# Fitting a minibinder to a response regulator

The surface this binder covers is one face of a helix, together with the loops beside it. Hydrophobic side chains line the helix, and charged ones sit along its edges. The target is a response regulator from the Bacteroidota/Chlorobiota group, possibly a single domain of it, and the binder is a 64-residue miniprotein.

Target sequence: MKRIIEKYKYNNVLLIDDNELDNFINEKIVEAQFYARNIHVRTNGKSALEFINNLIISDGSMNSTFPEVIFVDLNMPIMNGFEFIELFKKINDPKLYVCKIVILTSSISNSDKVKAEKMGGGIIFVNKPLTNEILNKL

Starting binder: SKKERMKEVIEVLEEIIKNRKLPKEERKTLEALREFLAKNYDEFSEEELEYILKKLKKVLKKLQ

Folding the sequences together gives this model.
Amino acid sequence: MKRIIEKYKYNNVLLIDDNELDNFINEKIVEAQFYARNIHVRTNGKSALEFINNLIISDGSMNSTFPEVIFVDLNMPIMNGFEFIELFKKINDPKLYVCKIVILTSSISNSDKVKAEKMGGGIIFVNKPLTNEILNKL
Amino acid sequence: SKKERMKEVIEVLEEIIKNRKLPKEERKTLEALREFLAKNYDEFSEEELEYILKKLKKVLKKLQ
Repeated sequence: MKRIIEKYKYNNVLLIDDNELDNFINEKIVEAQFYARNIHVRTNGKSALEFINNLIISDGSMNSTFPEVIFVDLNMPIMNGFEFIELFKKINDPKLYVCKIVILTSSISNSDKVKAEKMGGGIIFVNKPLTNEILNKL
Repeated sequence: SKKERMKEVIEVLEEIIKNRKLPKEERKTLEALREFLAKNYDEFSEEELEYILKKLKKVLKKLQ
């Protein structure tokens, strides 16, 4: 049997999107590229923040589940992507400082792109679909 | 069979992509999905393709 040793770029990534098909496809793309060992999926910004806050509260056990990259869609109910990013940045926990924020969205709005650029912090704006080429750059 | 499921997925995708009611942004996403599925056929099980097919049929129904 031929053994392949897989080398993941990241240990944990988080996908935040209310579109179930997009989440499924993006997860498969991330899996196929060995981009992340563990892939966490949430369907809205509020649920994603709760997930992150729970990781912070339980930090005395295993911190290996903190996401190193977050892919977040803009157009979500309850809490949109911009609102999520603003609240995420306010957490201000050292364990999250290395986290890369990637906006992954269908929006072709120039105002959305400008708004993302004005948020600073190295936020990356990417239009759907997530592709192998895009993952290779992140 | 996995071949038959993939054929069905592609057929439904093509029908959605051709629909004039589909927003431009979503069309580009679905066109890329078609290309991804064709390129990564071996990464999907028949069950996963059935899941994709089910979701795509819902999209098509909403466009009617």

At the start, the binder's second helix touches Ile25 and Ile29 on the target helix, along with Ser106, Ile108 and Pro129 in the target's loops. A binder loop passes over target Lys28, and the third helix lies against target Glu20, Leu21, Phe24, Ile25 and Lys28.

Nothing here has been tested at the bench: the structures and all effects on binding are computed predictions. Each design mutates the working design, meaning the best one so far, and is compared with it.

## 1. Glu48Gln + Lys55Glu

Glu48Gln + Lys55Glu ranks far lower than the starting binder. These third-helix residues originally form salt bridges, Glu48 with target Lys28 and Lys55 with target Glu20. Glutamine removes one charge and glutamate reverses the other, which plausibly explains why the mutant has no reliable placement on the target.

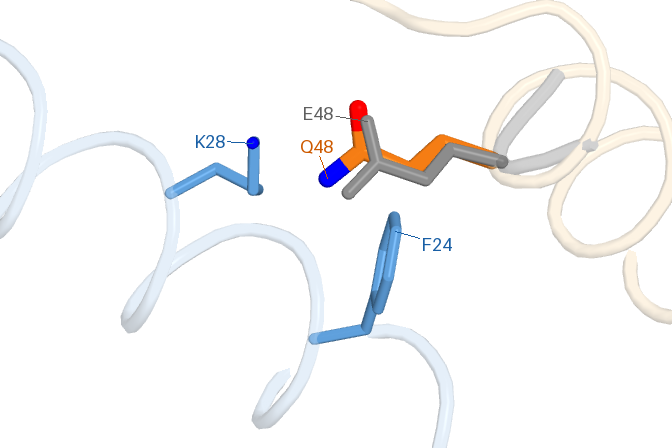
Glu48Gln laid onto the earlier pose near target Phe24 and Lys28, with the old side chain gray, the new one orange and target residues blue. Each close-up shows one of several predicted models, with close polar atoms joined by dashes; only those that persist from model to model count as bonds in the text.

## 2. Glu25Tyr + Phe44Glu + Ile52Met

Glu25Tyr + Phe44Glu + Ile52Met is predicted to be harmful. Beforehand, binder Glu25 touches target Ser106 and Ile108, Phe44 rests on target Lys28, and Ile52 meets target Leu21, Phe24 and Ile25. Afterwards the binder's position is uncertain, and with three regions changed together, no single mutation can be blamed.

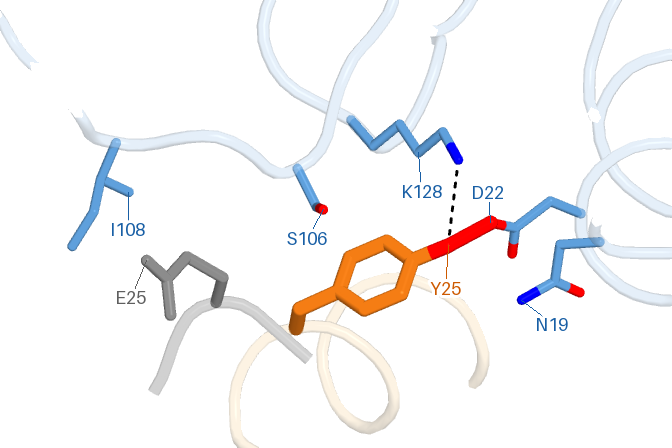
Glu25Tyr with target Asn19, Asp22, Ser106, Ile108 and Lys128.

## 3. Tyr51Phe

Tyr51Phe ranks about level with the working design and is not kept. Without its hydroxyl, this third-helix ring still lies on target Phe24 and also touches target Glu20. Binder Phe36 and Phe44 gain contacts while Ile52 and Leu56 lose some, so the changes may cancel.

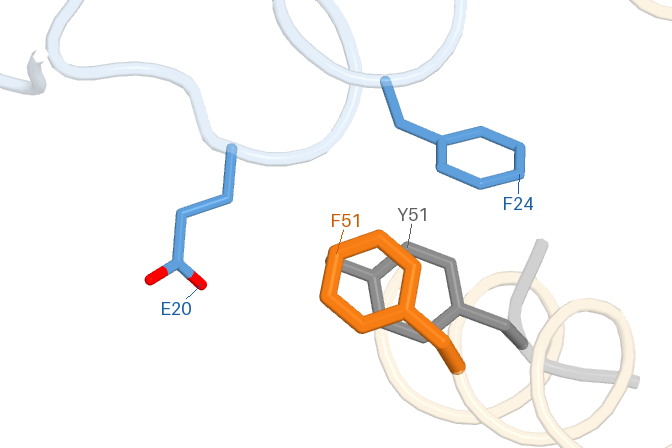
Tyr51Phe beside target Glu20 and Phe24.

## 4. Phe36Tyr + Glu48Met

Phe36Tyr + Glu48Met brings a large predicted loss, with no dependable model of the complex. Tyrosine adds a polar hydroxyl to a ring that sits against hydrophobic target Ile29, and methionine cannot keep the salt bridge to target Lys28. Either could be costly.

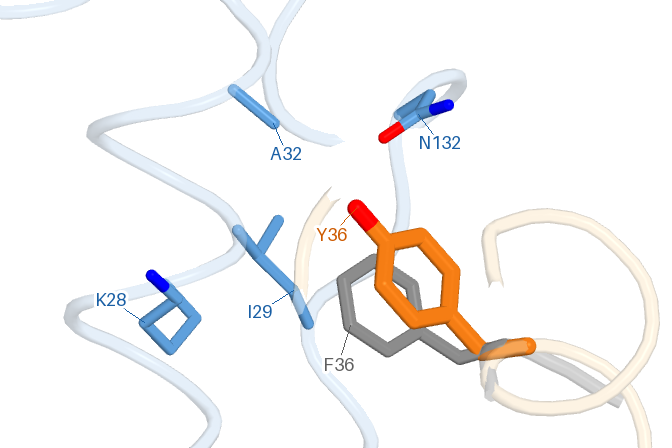
Phe36Tyr laid onto the earlier pose, with target Lys28, Ile29, Ala32 and Asn132.

## 5. Glu25Ser + Lys28Tyr + Thr29Trp

Glu25Ser + Lys28Tyr + Thr29Trp is predicted to be harmless but no better, so the working design stands. On the binder's second helix, tryptophan presses against target Asp22, Lys128 and Pro129, which threonine only grazes. Serine keeps target Ile108 but loses Ser106, and binder position 28 has no stable contact in either form.

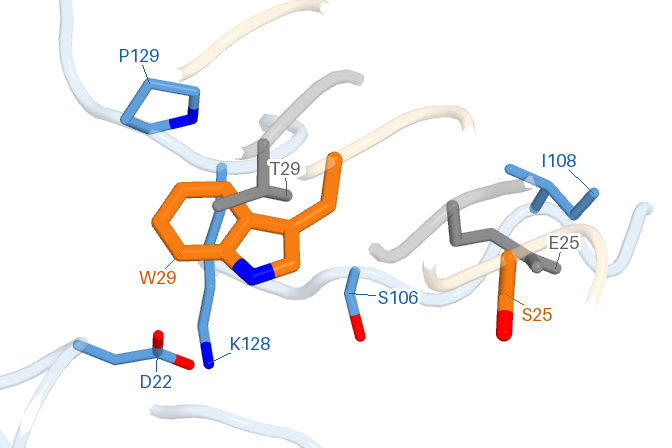
Thr29Trp and Glu25Ser among target Asp22, Ser106, Ile108, Lys128 and Pro129.

## 6. Tyr51Val + Leu56Ala

With Tyr51Val + Leu56Ala, the modelled interface deteriorates. Both third-helix side chains shrink: valine still reaches target Phe24, but alanine only brushes target Leu21. Binder Lys58 gains a salt bridge to target Glu20, while binder Glu48 comes close to the like charge of target Glu31. Thinner hydrophobic packing may contribute to the loss.

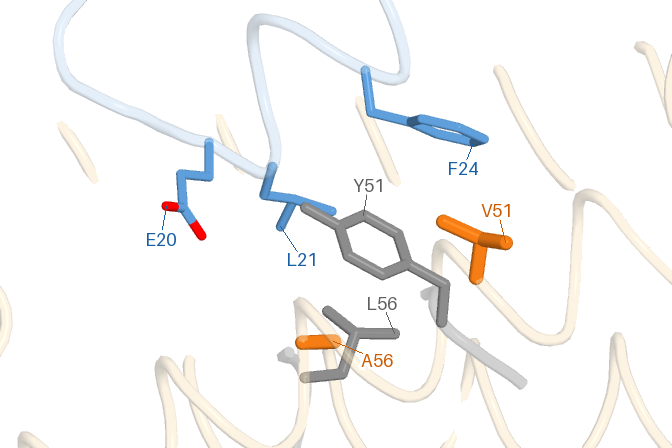
Tyr51Val and Leu56Ala with target Glu20, Leu21 and Phe24.

## 7. Glu25Asp + Phe44Glu

The calculation strongly disfavors Glu25Asp + Phe44Glu and cannot place the mutant with confidence. Aspartate shortens the side chain that reaches target Ser106 and Ile108, and glutamate replaces the ring lying on target Lys28. Both designs containing Phe44Glu fare poorly, but both also alter binder position 25, so the cause stays open.

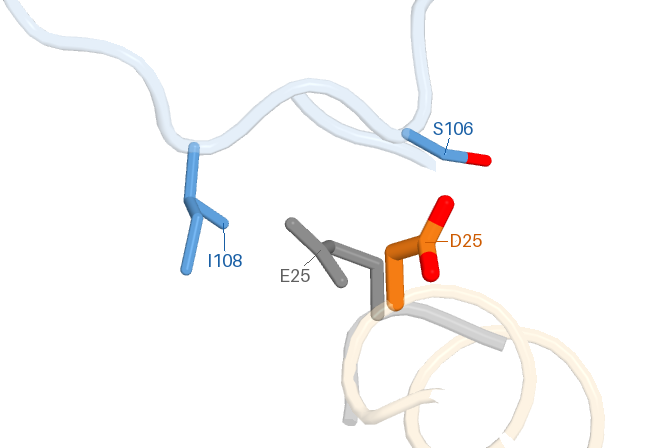
Glu25Asp laid onto the earlier pose, near target Ser106 and Ile108.

## 8. Phe44Thr

Phe44Thr leaves the ranking essentially unchanged and is not carried forward. This loop residue loses its contact with target Lys28, and the binder shifts. Binder Phe36 trades target Ile29 for Ile25 and Lys28, while binder Glu43 loses its backbone hydrogen bond to that lysine. The ring at position 44 appears dispensable here, perhaps because the binder can resettle.

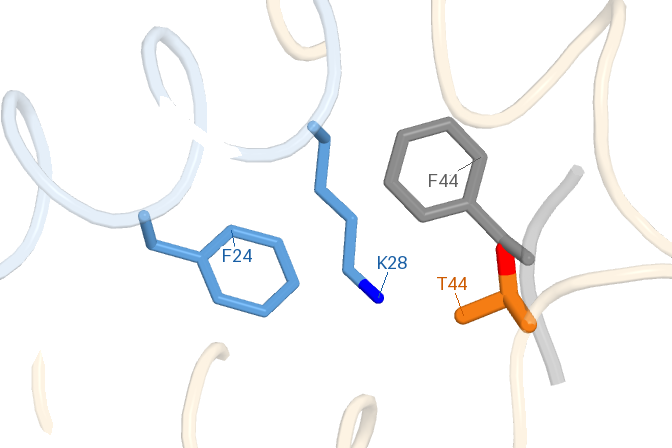
Phe44Thr next to target Phe24 and Lys28.

## 9. Glu43Asp + Glu48Leu

Glu43Asp + Glu48Leu is predicted to be very harmful, and its bound position is unresolved. Both original glutamates engage target Lys28, Glu43 through a backbone hydrogen bond and Glu48 through a salt bridge. As in designs 1 and 4, a large loss accompanies removal of the charge at binder position 48, though never as the only change.

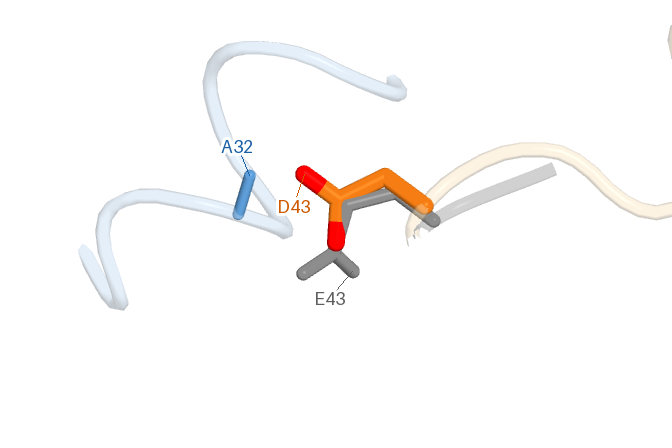
Glu43Asp laid onto the earlier pose, beside target Ala32.

## 10. Leu56Ala

On its own, Leu56Ala ranks lower. Leucine reaches target Leu21, whereas alanine makes no lasting contact, and the hydrogen bond from binder Glu43 to target Lys28 also disappears. A methyl group is probably too short for this spot, which could account for the loss in design 6 too.

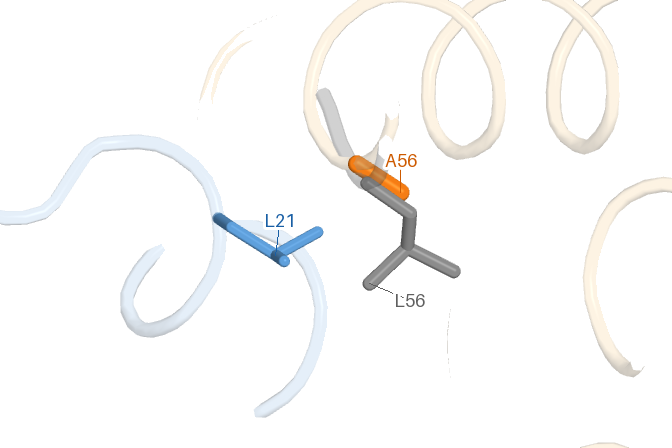
Leu56Ala opposite target Leu21.

## 11. Phe36Leu

Phe36Leu brings a large predicted gain and becomes the working design. Leucine touches target Ile29 just as phenylalanine does, so the contact changes lie elsewhere. Binder Lys28 now meets target Pro129, Thr29 meets target Ile25, and Phe44 meets target Phe24, while binder Glu25, Glu43 and Ile52 give up contacts. The smaller, more flexible side chain may let the second helix settle more comfortably.

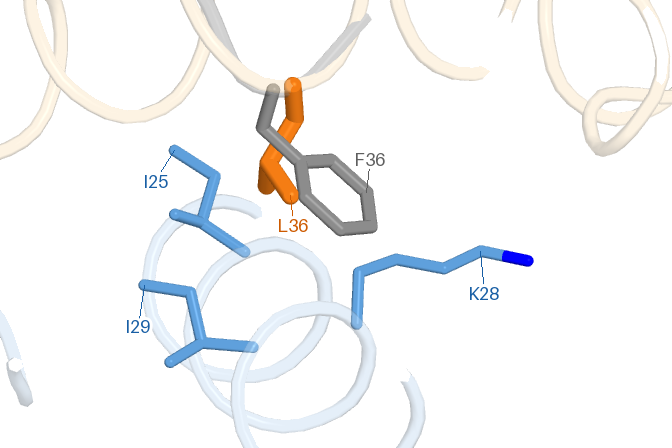
Phe36Leu with target Ile25, Lys28 and Ile29, the old binder laid onto the new pose.

## 12. Ala32Ile + Leu36Lys + Leu56Phe

Ala32Ile + Leu36Lys + Leu56Phe ranks far below the new working design and yields no trustworthy complex. Lysine puts a positive charge where leucine meets hydrophobic target Ile29, close to target Lys28. That is a likely suspect, although the added bulk facing target Pro129 and Leu21 could also matter.

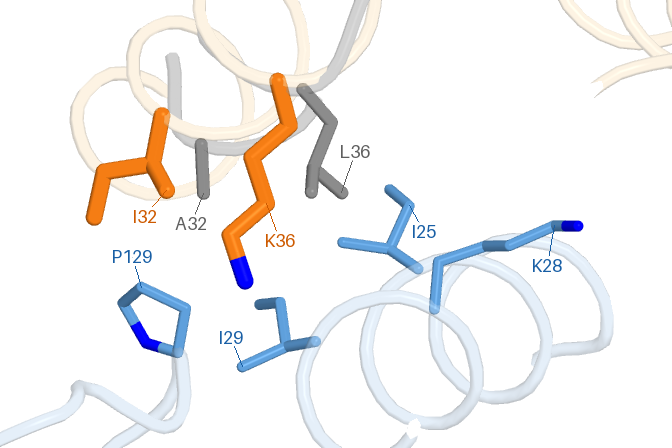
Leu36Lys and Ala32Ile laid onto the earlier pose, with target Ile25, Lys28, Ile29 and Pro129.

## 13. Leu36Ile + Glu43Ser

The modelled interface deteriorates sharply with Leu36Ile + Glu43Ser. Isoleucine keeps target Ile29 and adds Ile25 and Lys28, while serine gives up only a faint contact with target Lys28. These contacts do not explain so large a loss.

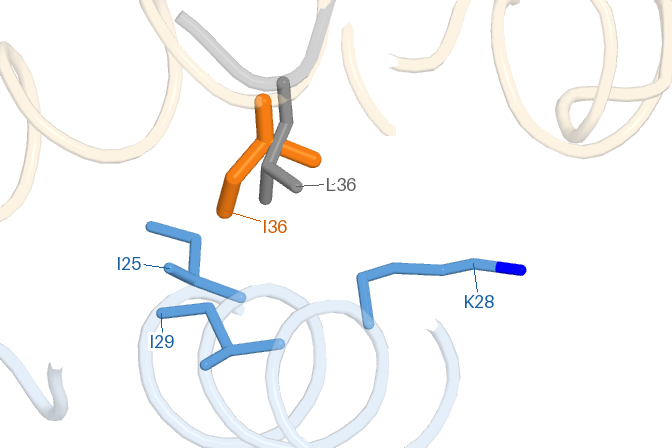
Leu36Ile against target Ile25, Lys28 and Ile29.

## 14. Tyr51Phe + Ile52Val

Tyr51Phe + Ile52Val is predicted to be helpful, and both mutations join the working design. Both positions stay on target Phe24, Phe51 adds target Glu20, and binder Leu36 now also reaches target Ile25 and Lys28. Trimming a hydroxyl and a methyl group may allow a closer fit. Tyr51Phe is neutral in design 3, but that binder still has Phe36, so the credit cannot simply go to valine.

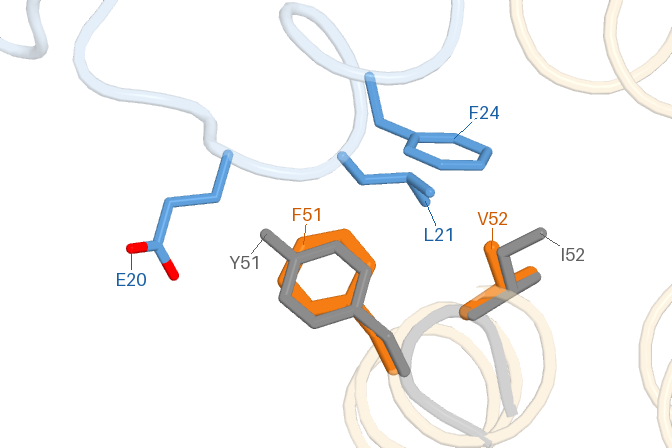
Tyr51Phe and Ile52Val with target Glu20, Leu21 and Phe24.

## 15. Glu48Lys + Lys55Ala

A large predicted loss follows from Glu48Lys + Lys55Ala. Binder position 48 now sets a positive charge beside target Lys28, its former salt-bridge partner. Alanine still touches target Leu21 but cannot pair with target Glu20. Losing the charge pairing and adding repulsion is the likely explanation, echoing design 1.

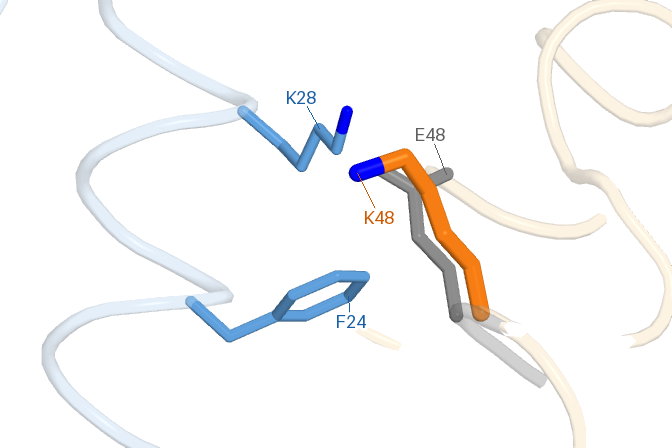
Glu48Lys near target Phe24 and Lys28.

## 16. Leu30Asn + Leu36Phe + Lys55Met

Leu30Asn + Leu36Phe + Lys55Met is heavily disfavored by the calculation. Asparagine loses a glancing contact with target Leu21, and phenylalanine keeps target Ile25 and Ile29 but leaves Lys28. Methionine lies along target Glu20 and Leu21 as lysine does, without the salt bridge. Undoing design 11 probably hurts, and the missing charge may add to it.

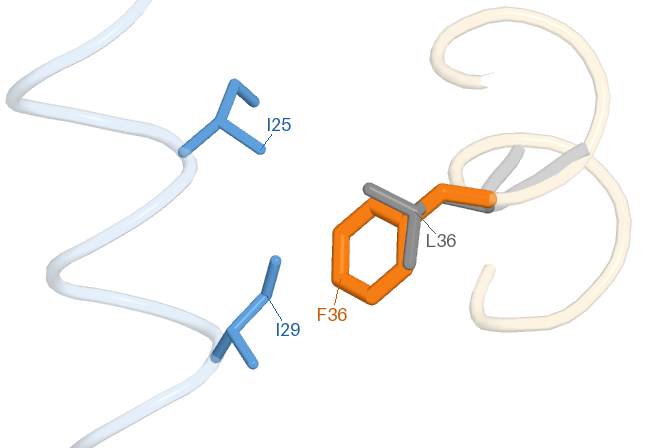
Leu36Phe with target Ile25 and Ile29, the old binder laid onto the new pose.

## 17. Thr29Ile + Ala32Phe + Glu43Leu

Thr29Ile + Ala32Phe + Glu43Leu ranks higher and becomes the working design. Where alanine touches only target Pro129, phenylalanine spans Ile25 and Ile29 on the target helix and Pro129, Leu130 and Thr131 in the adjacent loop. Binder Leu43 keeps the backbone hydrogen bond to target Lys28 and adds packing against target Lys28, Glu31 and Ala32. Binder position 29 moves from target Ile25 and Pro129 to Lys128. Broader hydrophobic coverage probably helps, though each mutation's share is unknown.

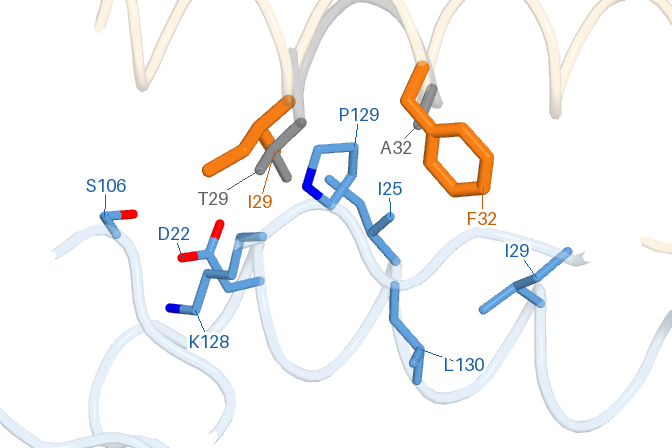
Ala32Phe and Thr29Ile among target Asp22, Ile25, Ile29, Ser106, Lys128, Pro129 and Leu130.

## 18. Val52Tyr

Val52Tyr ranks far lower and is dropped. Valine sits against target Phe24, but with tyrosine the calculation finds no convincing arrangement of the two proteins. A large ring with a polar tip probably overfills a space that accepts valine or isoleucine.

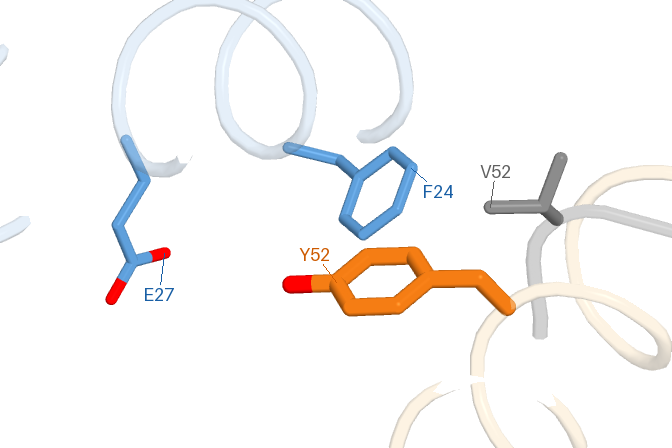
Val52Tyr beside target Phe24 and Glu27.

## The final binder

Design 17 is the best overall. It carries Thr29Ile + Ala32Phe + Phe36Leu + Glu43Leu + Tyr51Phe + Ile52Val, ranks far higher than the starting binder, and has a confidently predicted interface.

Final sequence: SKKERMKEVIEVLEEIIKNRKLPKEERKILEFLRELLAKNYDLFSEEELEFVLKKLKKVLKKLQ

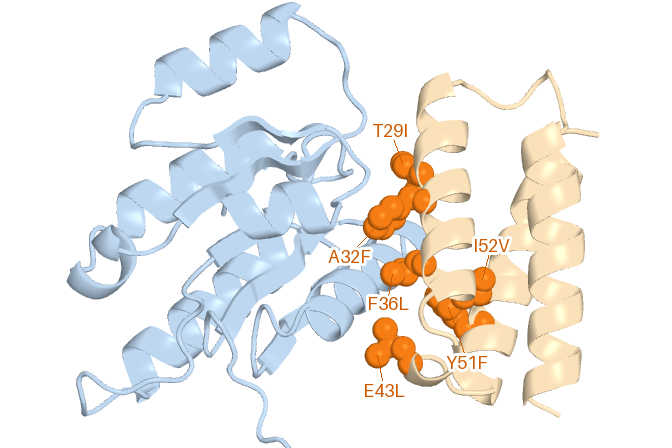
The final complex, with the target pale blue, the binder pale orange and side chains that differ from the start as orange spheres.

## What this target wants

The predictions favor well-fitted hydrophobic side chains over target Phe24, Ile25 and Ile29. The clearest case is leucine at binder position 36, the only gain traced to a single mutation. Phe51 and a compact Val52 are favored together on target Phe24, while binder Leu33 covers target Ile25. Larger side chains can fit toward the target's Pro129 loop, where binder Phe32 is favored in combination with Ile29 and Leu43.

Around this patch, the predictions favor complementary charges: binder Glu48 facing target Lys28, and binder Lys55 facing target Glu20. Every design that changes either ranks far lower, although neither is ever changed alone.

The calculation argues against tyrosine at binder position 52 and alanine at 56. Less certainly, because they come with other mutations, it also disfavors tyrosine, lysine or isoleucine at 36 and glutamate at 44.